An isoleucine on a glycine-rich loop, with aspartates close by, marked the site on the target, a RidA family protein from Hyphomicrobiales. All structures and binding effects described here came from computation and are at best reasonable guesses, since nothing was measured.

The target sequence was: MSSQIPCSPARWAGDLLNVAGQLGTAKGRGLVIADGDGRESQVTAQTRQALKNVLDIVEANGLTAADVVKTTVYLVKWADYDAMHAEYTKIFPSSSDDNPPARMTMAVHELWNNALVEIDCWAYRNNKA

The starting design, an 86-residue minibinder, was: DELDELLDQIIKHYAKDPEFAKELKKQAEKIRKDKDGEDDEKQMEELLRLLEKRQKKGGMSEDAQFKAKSLMQNLFFFIQYYKQNQ

This is the structural model for those sequences.
């Protein structure tokens, strides 16, 4: 039934919230799978879901997307960058009055569960006006 | 439910191979009838075997093969869940 995962979804370090890497999984451990066969549609669907999963954790900790200060995006194929970025900017647009998060994007050899994208973040709890 | 959704995704993925899609529908019906029954794991393992056999036959694009692998991975996780609860 319940799996014992050896990591927390997030941890506070002072006023910084560290959010563990999120895959494009829904309803447990299954990856979202888009209707189309094309790789681009799978990257789009997985990125959308991974971002949702990150933000759900941020919001469960009382913060919002505006409080995210750093993201890291892991791809398995650099050619997937444009499909990933199109979904990313819907959440973190460059034209926001709040500065978008610092971002690192990299290609890695492999991600868990045959995933195409993983995203983690740090968020900051600003206790002062 | 999540398993029903996965079964539908699997059948849809192979719609262009109607003979195989018919076989998949038969196997999915067995899984749905035996839901929470003694043979749940066995019926899902048979579905995985059918998918693996079809994958070895080939004749699908690289993107279709990738999607098939993702579907099989999701099914494998459901099977492992049932094994742990036996």
């Amino acid at each position: 039934m319940s799996s014992q995962i050896p990591c927390s979804p997030a941890r506070w370090a002072g006023d910084l919230l560290n959010v563990a890497g999120q895959l494009g999984t829904a309803k447990g451990r299954g990856l979202v799978i888009a209707d189309g066969d094309g790789r681009e549609s799978q990257v789009t669907a997985q990125t959308r879901q991974a971002l949702k999963n990150v933000l759900d954790i941020v919001e469960a900790n009382g913060l919002t997307a505006a409080d995210v200060v750093k993201t890291t995006v892991y791809l398995v194929k650099w050619a997937d960058y444009d499909a990933m970025h199109a979904e990313y900017t819907k959440i973190f647009p460059s034209s926001s009055d709040d500065n978008p998060p610092a971002r690192m994007t990299m290609a890695v050899h492999e991600l868990w569960n045959n995933a195409l994208v993983e995203i983690d973040c740090w968020a900051y709890r600003n206790n002062k006006a | 439910d999540e398993l029903d959704e996965l079964l539908d995704q699997i059948i849809k993925h192979y719609a262009k191979d109607p003979e195989f899609a018919k076989e998949l529908k038969k196997q999915a019906e067995k899984i749905r009838k035996d839901k929470d029954g003694e043979d749940d794991e066995k019926q899902m393992e048979e579905l995985l075997r059918l998918l693996e056999k079809r994958q070895k036959k080939g004749g699908m694009s690289e993107d279709a093969q990738f999607k098939a692998k993702s579907l099989m991975q999701n099914l494998f996780f459901f099977i492992q869940y049932y094994k742990q609860n036996q």

That isoleucine, the target's Ile33, lay against the binder's fourth helix, which also reached a second target loop carrying Asn113, Asn114 and Leu116. From the binder's first helix, Gln9 hydrogen-bonded to the backbone of Ile33, and Lys12 formed a salt bridge with the target's Asp35.

The first variant carried F66Y, at a binder phenylalanine that rested on the target's Asn114 and Leu116. The binder bearing it was predicted to stick better than the starting design, and the mutation was kept. Tyr66 retained those contacts, leaned on the target's Gln42, and hydrogen-bonded to Gln46 and the backbone of Asn114. Tyrosine is phenylalanine plus a hydroxyl, so it probably satisfied polar groups around the ring without sacrificing packing.

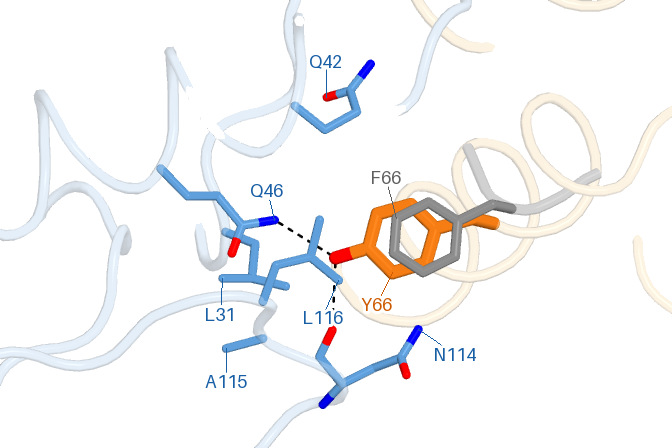
F66Y beside target Gln42, Gln46, Asn114 and Leu116, with the old side chain gray, the new one orange and target residues blue. In every panel, a dashed line is a polar contact in that particular model; the text goes by what most predictions agree on, which may be fewer bonds.

Next came K67V with L71M. Both old residues touched the target's Ile33, and Lys67 also formed a salt bridge with Asp37 and hydrogen bonds to the backbone of Ala34 and Asp35. Following these mutations, the binder was expected to bind more tightly, and both were carried forward. Val67 sat against the target's Asp37 and Gln42, Met71 stayed on Ile33, and the binder's His13 gained a hydrogen bond to Asp37. Compact packing may have been worth more than a flexible lysine's polar contacts, though neither mutation could be credited alone.

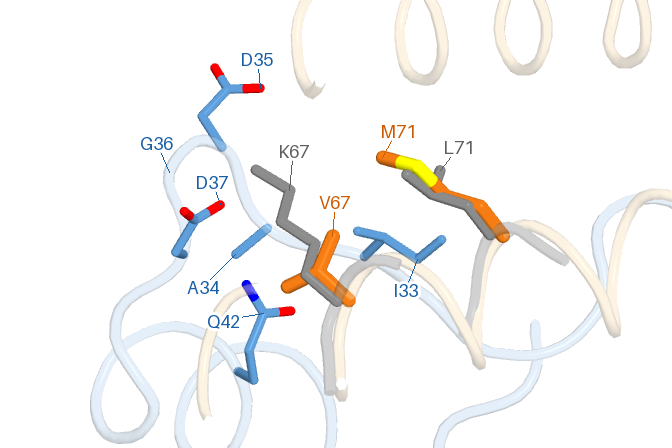
K67V and L71M near target Ile33, Asp35, Asp37 and Gln42.

S70G and N74T changed a serine that touched the target's Ile33 and hydrogen-bonded to Asn114, and an asparagine that lay on the target's Gly30 and bonded to the backbone of Arg29 and Leu31. With this pair, the binder's predicted grip was far worse, and the variant was dropped. It could not be placed reliably, so its contacts were unknown. Glycine tends to destabilize helices, and threonine may have been too short to reach the loop.

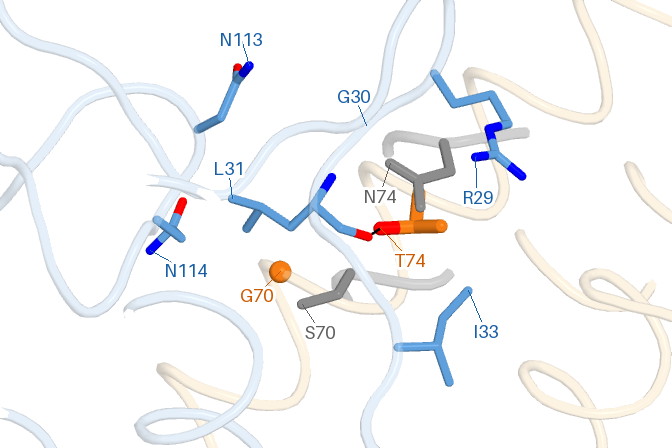
S70G and N74T near target Arg29, Gly30, Leu31, Ile33 and Asn114.

A64S altered an alanine that grazed the target's Asp37, while Y66F removed the hydroxyl from the tyrosine bonded to the target's Gln46 and Asn114. In the prediction, this binder greatly underperformed the best design so far. Ser64 gained a hydrogen bond to Asp37, and Phe66 kept the ring's packing but lost its hydrogen bonds. Given the first variant, the missing hydroxyl was the likelier cause.

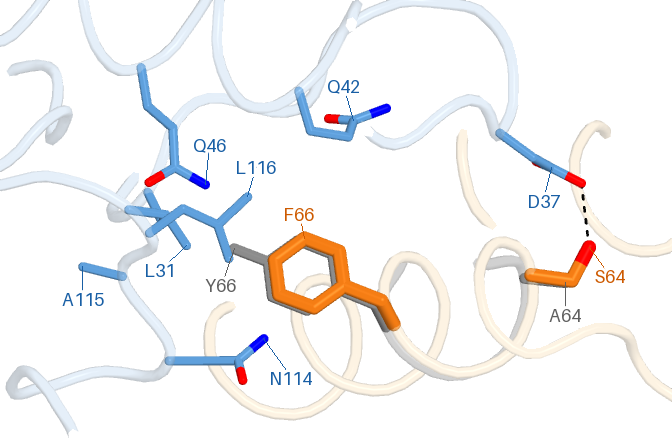
A64S and Y66F near target Asp37, Gln42, Gln46 and Asn114.

V67L and K69I replaced the valine lying against the target's Asp37 and Gln42 and a lysine resting on its Asn114. This variant was computed to engage the target much less strongly than the best design so far. No dependable arrangement of the complex emerged. Leucine may have been too bulky near the helix, but the loss of the lysine could equally have been responsible.

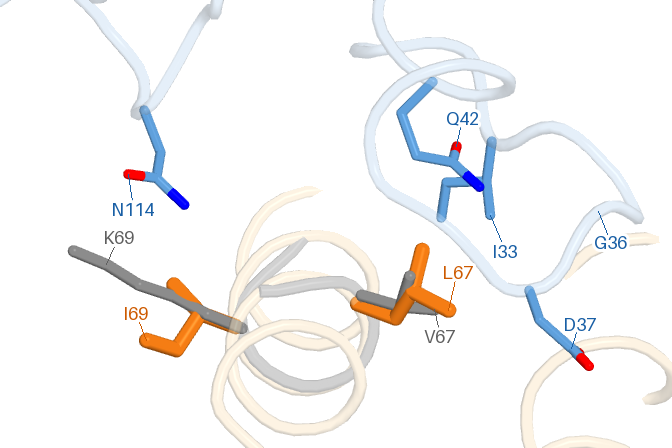
V67L and K69I near target Asp37, Gln42 and Asn114.

Y66N came with N74L, changing the tyrosine that reached the target's Gln46 and Asn114 and the asparagine that held its backbone at Arg29 and Leu31. The binder bearing them was predicted to stick far worse than the best design so far, and its position on the target was uncertain. Asparagine cannot fill a ring's space and a leucine side chain cannot hydrogen-bond, so either mutation could have removed an anchor.

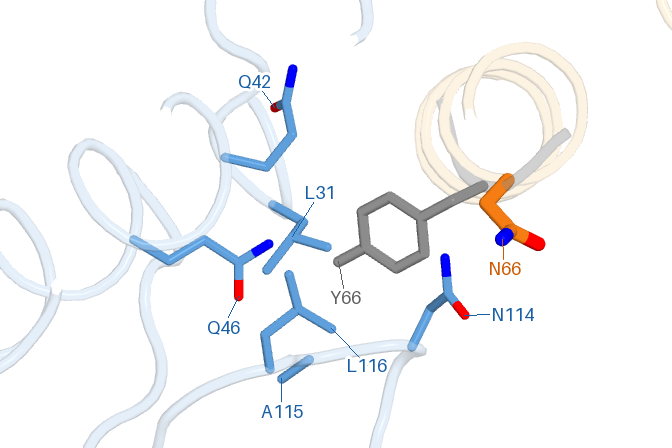
Y66N, with the variant laid onto the earlier design's pose, near target Gln42, Gln46, Asn114 and Leu116.

K69Y and S70F put aromatic rings in place of the lysine on the target's Asn114 and the serine between its Ile33 and Asn114. Following these mutations, the binder was expected to bind far less tightly. There was no trustworthy model of the contacts, but a large ring at position 70 could plausibly have held the helix away from the target.

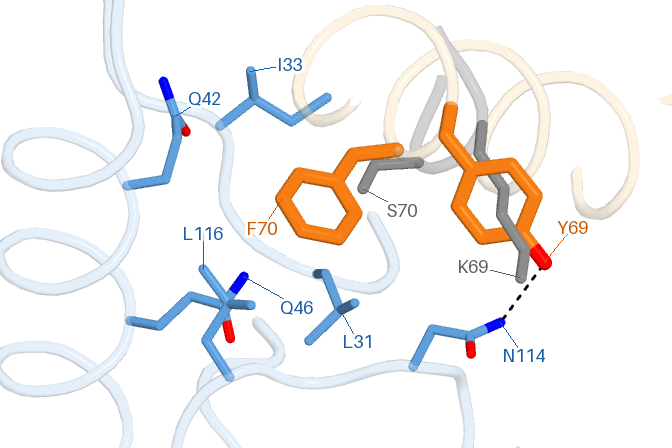
K69Y and S70F near target Leu31, Ile33, Asn114 and Leu116.

V67A, on its own, shortened the side chain that met the target's Asp37 and Gln42. With it, the modelled grip was far worse. Ala67 only brushed the target's Ile33 and Gln42, and the binder's Ser70 lost its hydrogen bond to the target's Asn114. Because this mutation came alone, it suggested that valine filled a space that alanine could not.

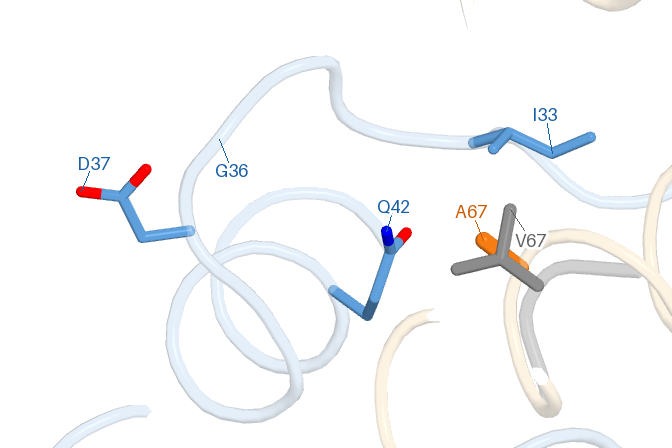
V67A near target Ile33, Asp37 and Gln42.

L3I and S70V changed a first-helix leucine with no lasting target contact and the serine that touched the target's Ile33 and bonded to Asn114. This binder was predicted to outperform the best design so far, and both mutations were kept. Ile3 stayed out of the interface, while Val70 gave up the hydrogen bond and nestled against the target's Leu31 and Ile33. A small hydrophobic side chain probably suited those nonpolar neighbours, although a contribution from L3I could not be excluded.

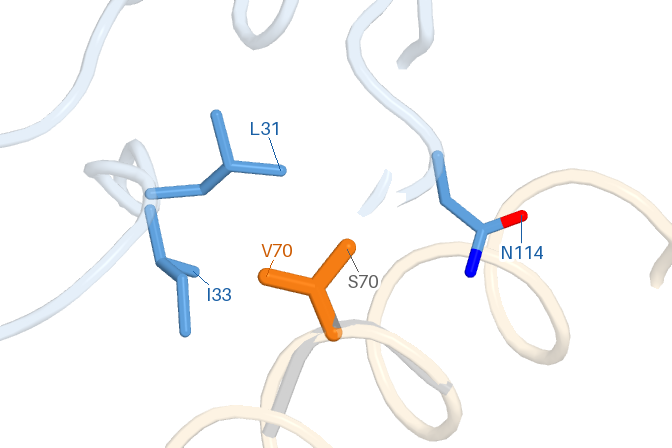
S70V near target Leu31, Ile33 and Asn114.

Q65E placed a negative charge at a fourth-helix position that made no consistent contact with the target. The variant was computed to engage about as strongly as the best design so far, and was not adopted. Glu65 found no partner either, which presumably explained the tolerance.

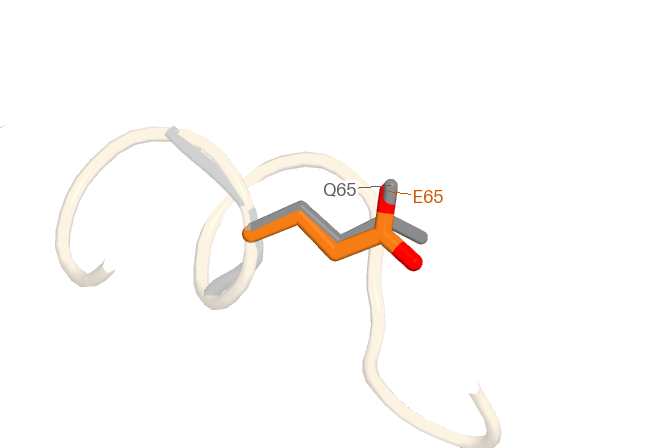
Q65E, with no target residue close enough to be drawn.

D63L and N74Q replaced an aspartate that touched the target's Asp37 and bonded to the backbone of Arg39, and the asparagine bonded to the target backbone at Arg29 and Leu31. The binder bearing them was predicted to stick far worse than the best design so far. Leu63 lay on the target's Gly38 and Arg39 without a hydrogen bond, and Gln74 kept the bond to Leu31 but not to Arg29. The binder's Lys12 and His13 also lost their links to the target's Asp35 and Asp37. Either mutation might have disturbed this polar network.

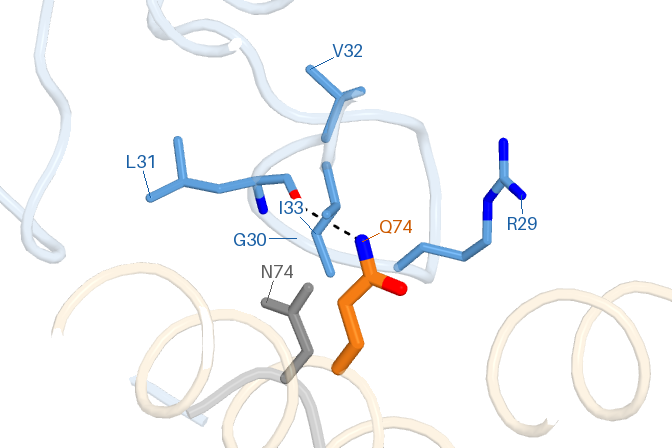
N74Q near target Arg29, Gly30, Leu31 and Ile33.

Y66L and K69R changed the tyrosine bonded to the target's Gln46 and Asn114, and a lysine that by now only skimmed Asn114. Following these mutations, binding was expected to be much weaker. Leu66 touched the target's Arg39, Gln42 and Leu116 but made no hydrogen bonds, and Arg69 had no stable partner. Hydrophobic packing alone seemed a poor substitute for tyrosine, though the arginine's effect was not isolated.

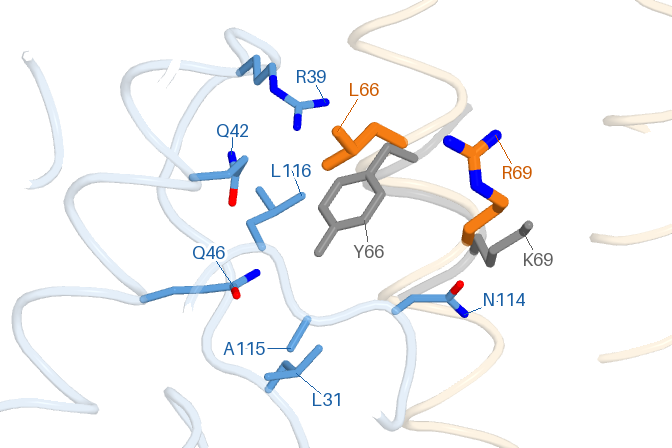
Y66L and K69R near target Arg39, Gln42, Gln46, Asn114 and Leu116.

Y81E exchanged a binder tyrosine that had no persistent contact with the target. With it, the predicted grip was about the same, and the mutation was left behind. Glu81 also stayed unengaged, so this position probably lay outside the working interface.

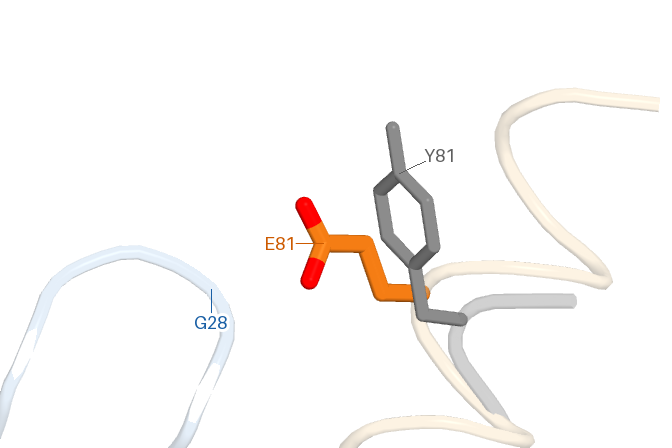
Y81E near target Gly28.

Q9L changed a first-helix glutamine resting on the target's Ile33, and Y66F again altered the tyrosine bonded to its Gln46 and Asn114. The binder bearing both was predicted to underperform the best design so far. Leu9 made only glancing contact with the target's Ile33 and Asp35, while Phe66 touched Gln42 and Leu116 without hydrogen bonding. The lost hydroxyl was a likely contributor, and Leu9 may have added to the cost.

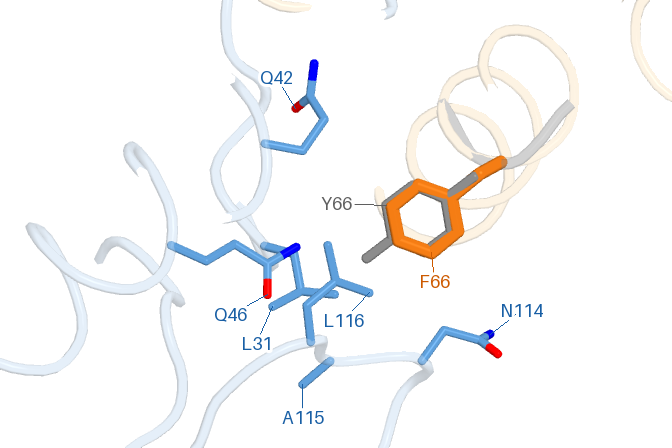
Y66F near target Gln42, Gln46, Asn114 and Leu116.

D63E and F76D lengthened the aspartate beside the target's Asp37 and Arg39 and replaced a phenylalanine lying on its Met1. This variant was computed to engage about as strongly as the best design so far, and was not kept. Glu63 preserved the hydrogen bond to the backbone of Arg39, while Asp76 made no regular contact. Either acid apparently served at position 63, and the Met1 contact seemed dispensable, unless opposing effects cancelled.

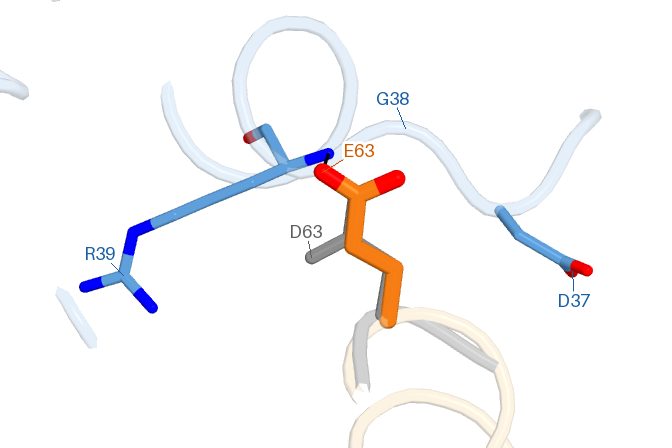
D63E near target Asp37, Gly38 and Arg39.

A64S and Y66F were then tried again, now in the binder containing Val70, where Ala64 sat against the target's Asp37 and Tyr66 still bonded to Gln46 and Asn114. This binder was predicted to stick worse than the best design so far. Ser64 hydrogen-bonded to Asp37, but Phe66 touched only the target's Leu116, and the binder's Asp63 let go of the target's Arg39. Once more, the serine's bond apparently could not make up for the tyrosine's.

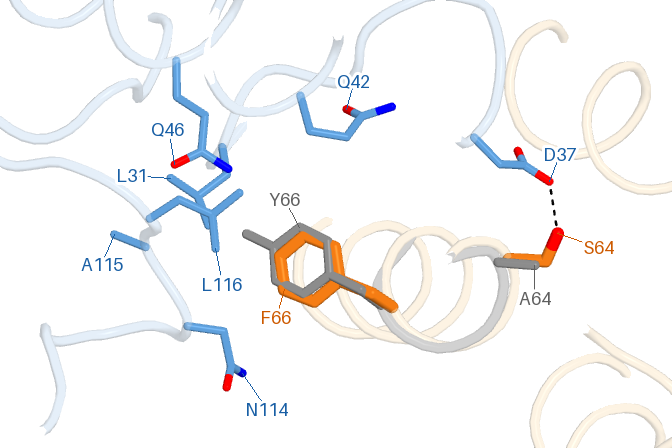
A64S and Y66F near target Asp37, Gln46, Asn114 and Leu116.

The best design overall carried L3I, F66Y, K67V, S70V and L71M. It was predicted to bind far better than the starting design, with a confidently modelled interface.

Its sequence was: DEIDELLDQIIKHYAKDPEFAKELKKQAEKIRKDKDGEDDEKQMEELLRLLEKRQKKGGMSEDAQYVAKVMMQNLFFFIQYYKQNQ

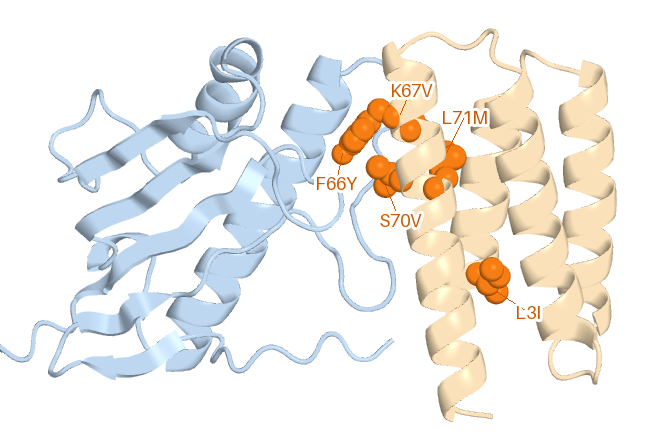
The whole final complex, with the target pale blue, the binder pale orange and the side chains that differ from the start as orange spheres.

Taken together, the predictions favored a helix that combined close packing with hydrogen bonds to the target's loop backbones. The clearest preference was for tyrosine at binder position 66, packed among the target's Gln42, Asn114 and Leu116 and bonded to Gln46 and the Asn114 backbone. Valine was favored at 67, where alanine appeared too small. On the less certain evidence of paired mutations, the predictions also favored valine at 70 against the target's Leu31 and Ile33, asparagine at 74 for the neighbouring backbone, and an acidic residue at 63 beside the target's Arg39. Methionine at 71 was compatible with Ile33, and the binder's Lys12 and His13 supplied partners for the target's Asp35 and Asp37.

The predictions disfavored every replacement tried for the binder's Tyr66 or Asn74, as well as variants with leucine at 63 or 67, or with glycine or phenylalanine at 70. Its Lys69 was changed only alongside other interface residues, so its role remained open, while binder positions 65, 76 and 81 accepted acidic side chains with little predicted effect.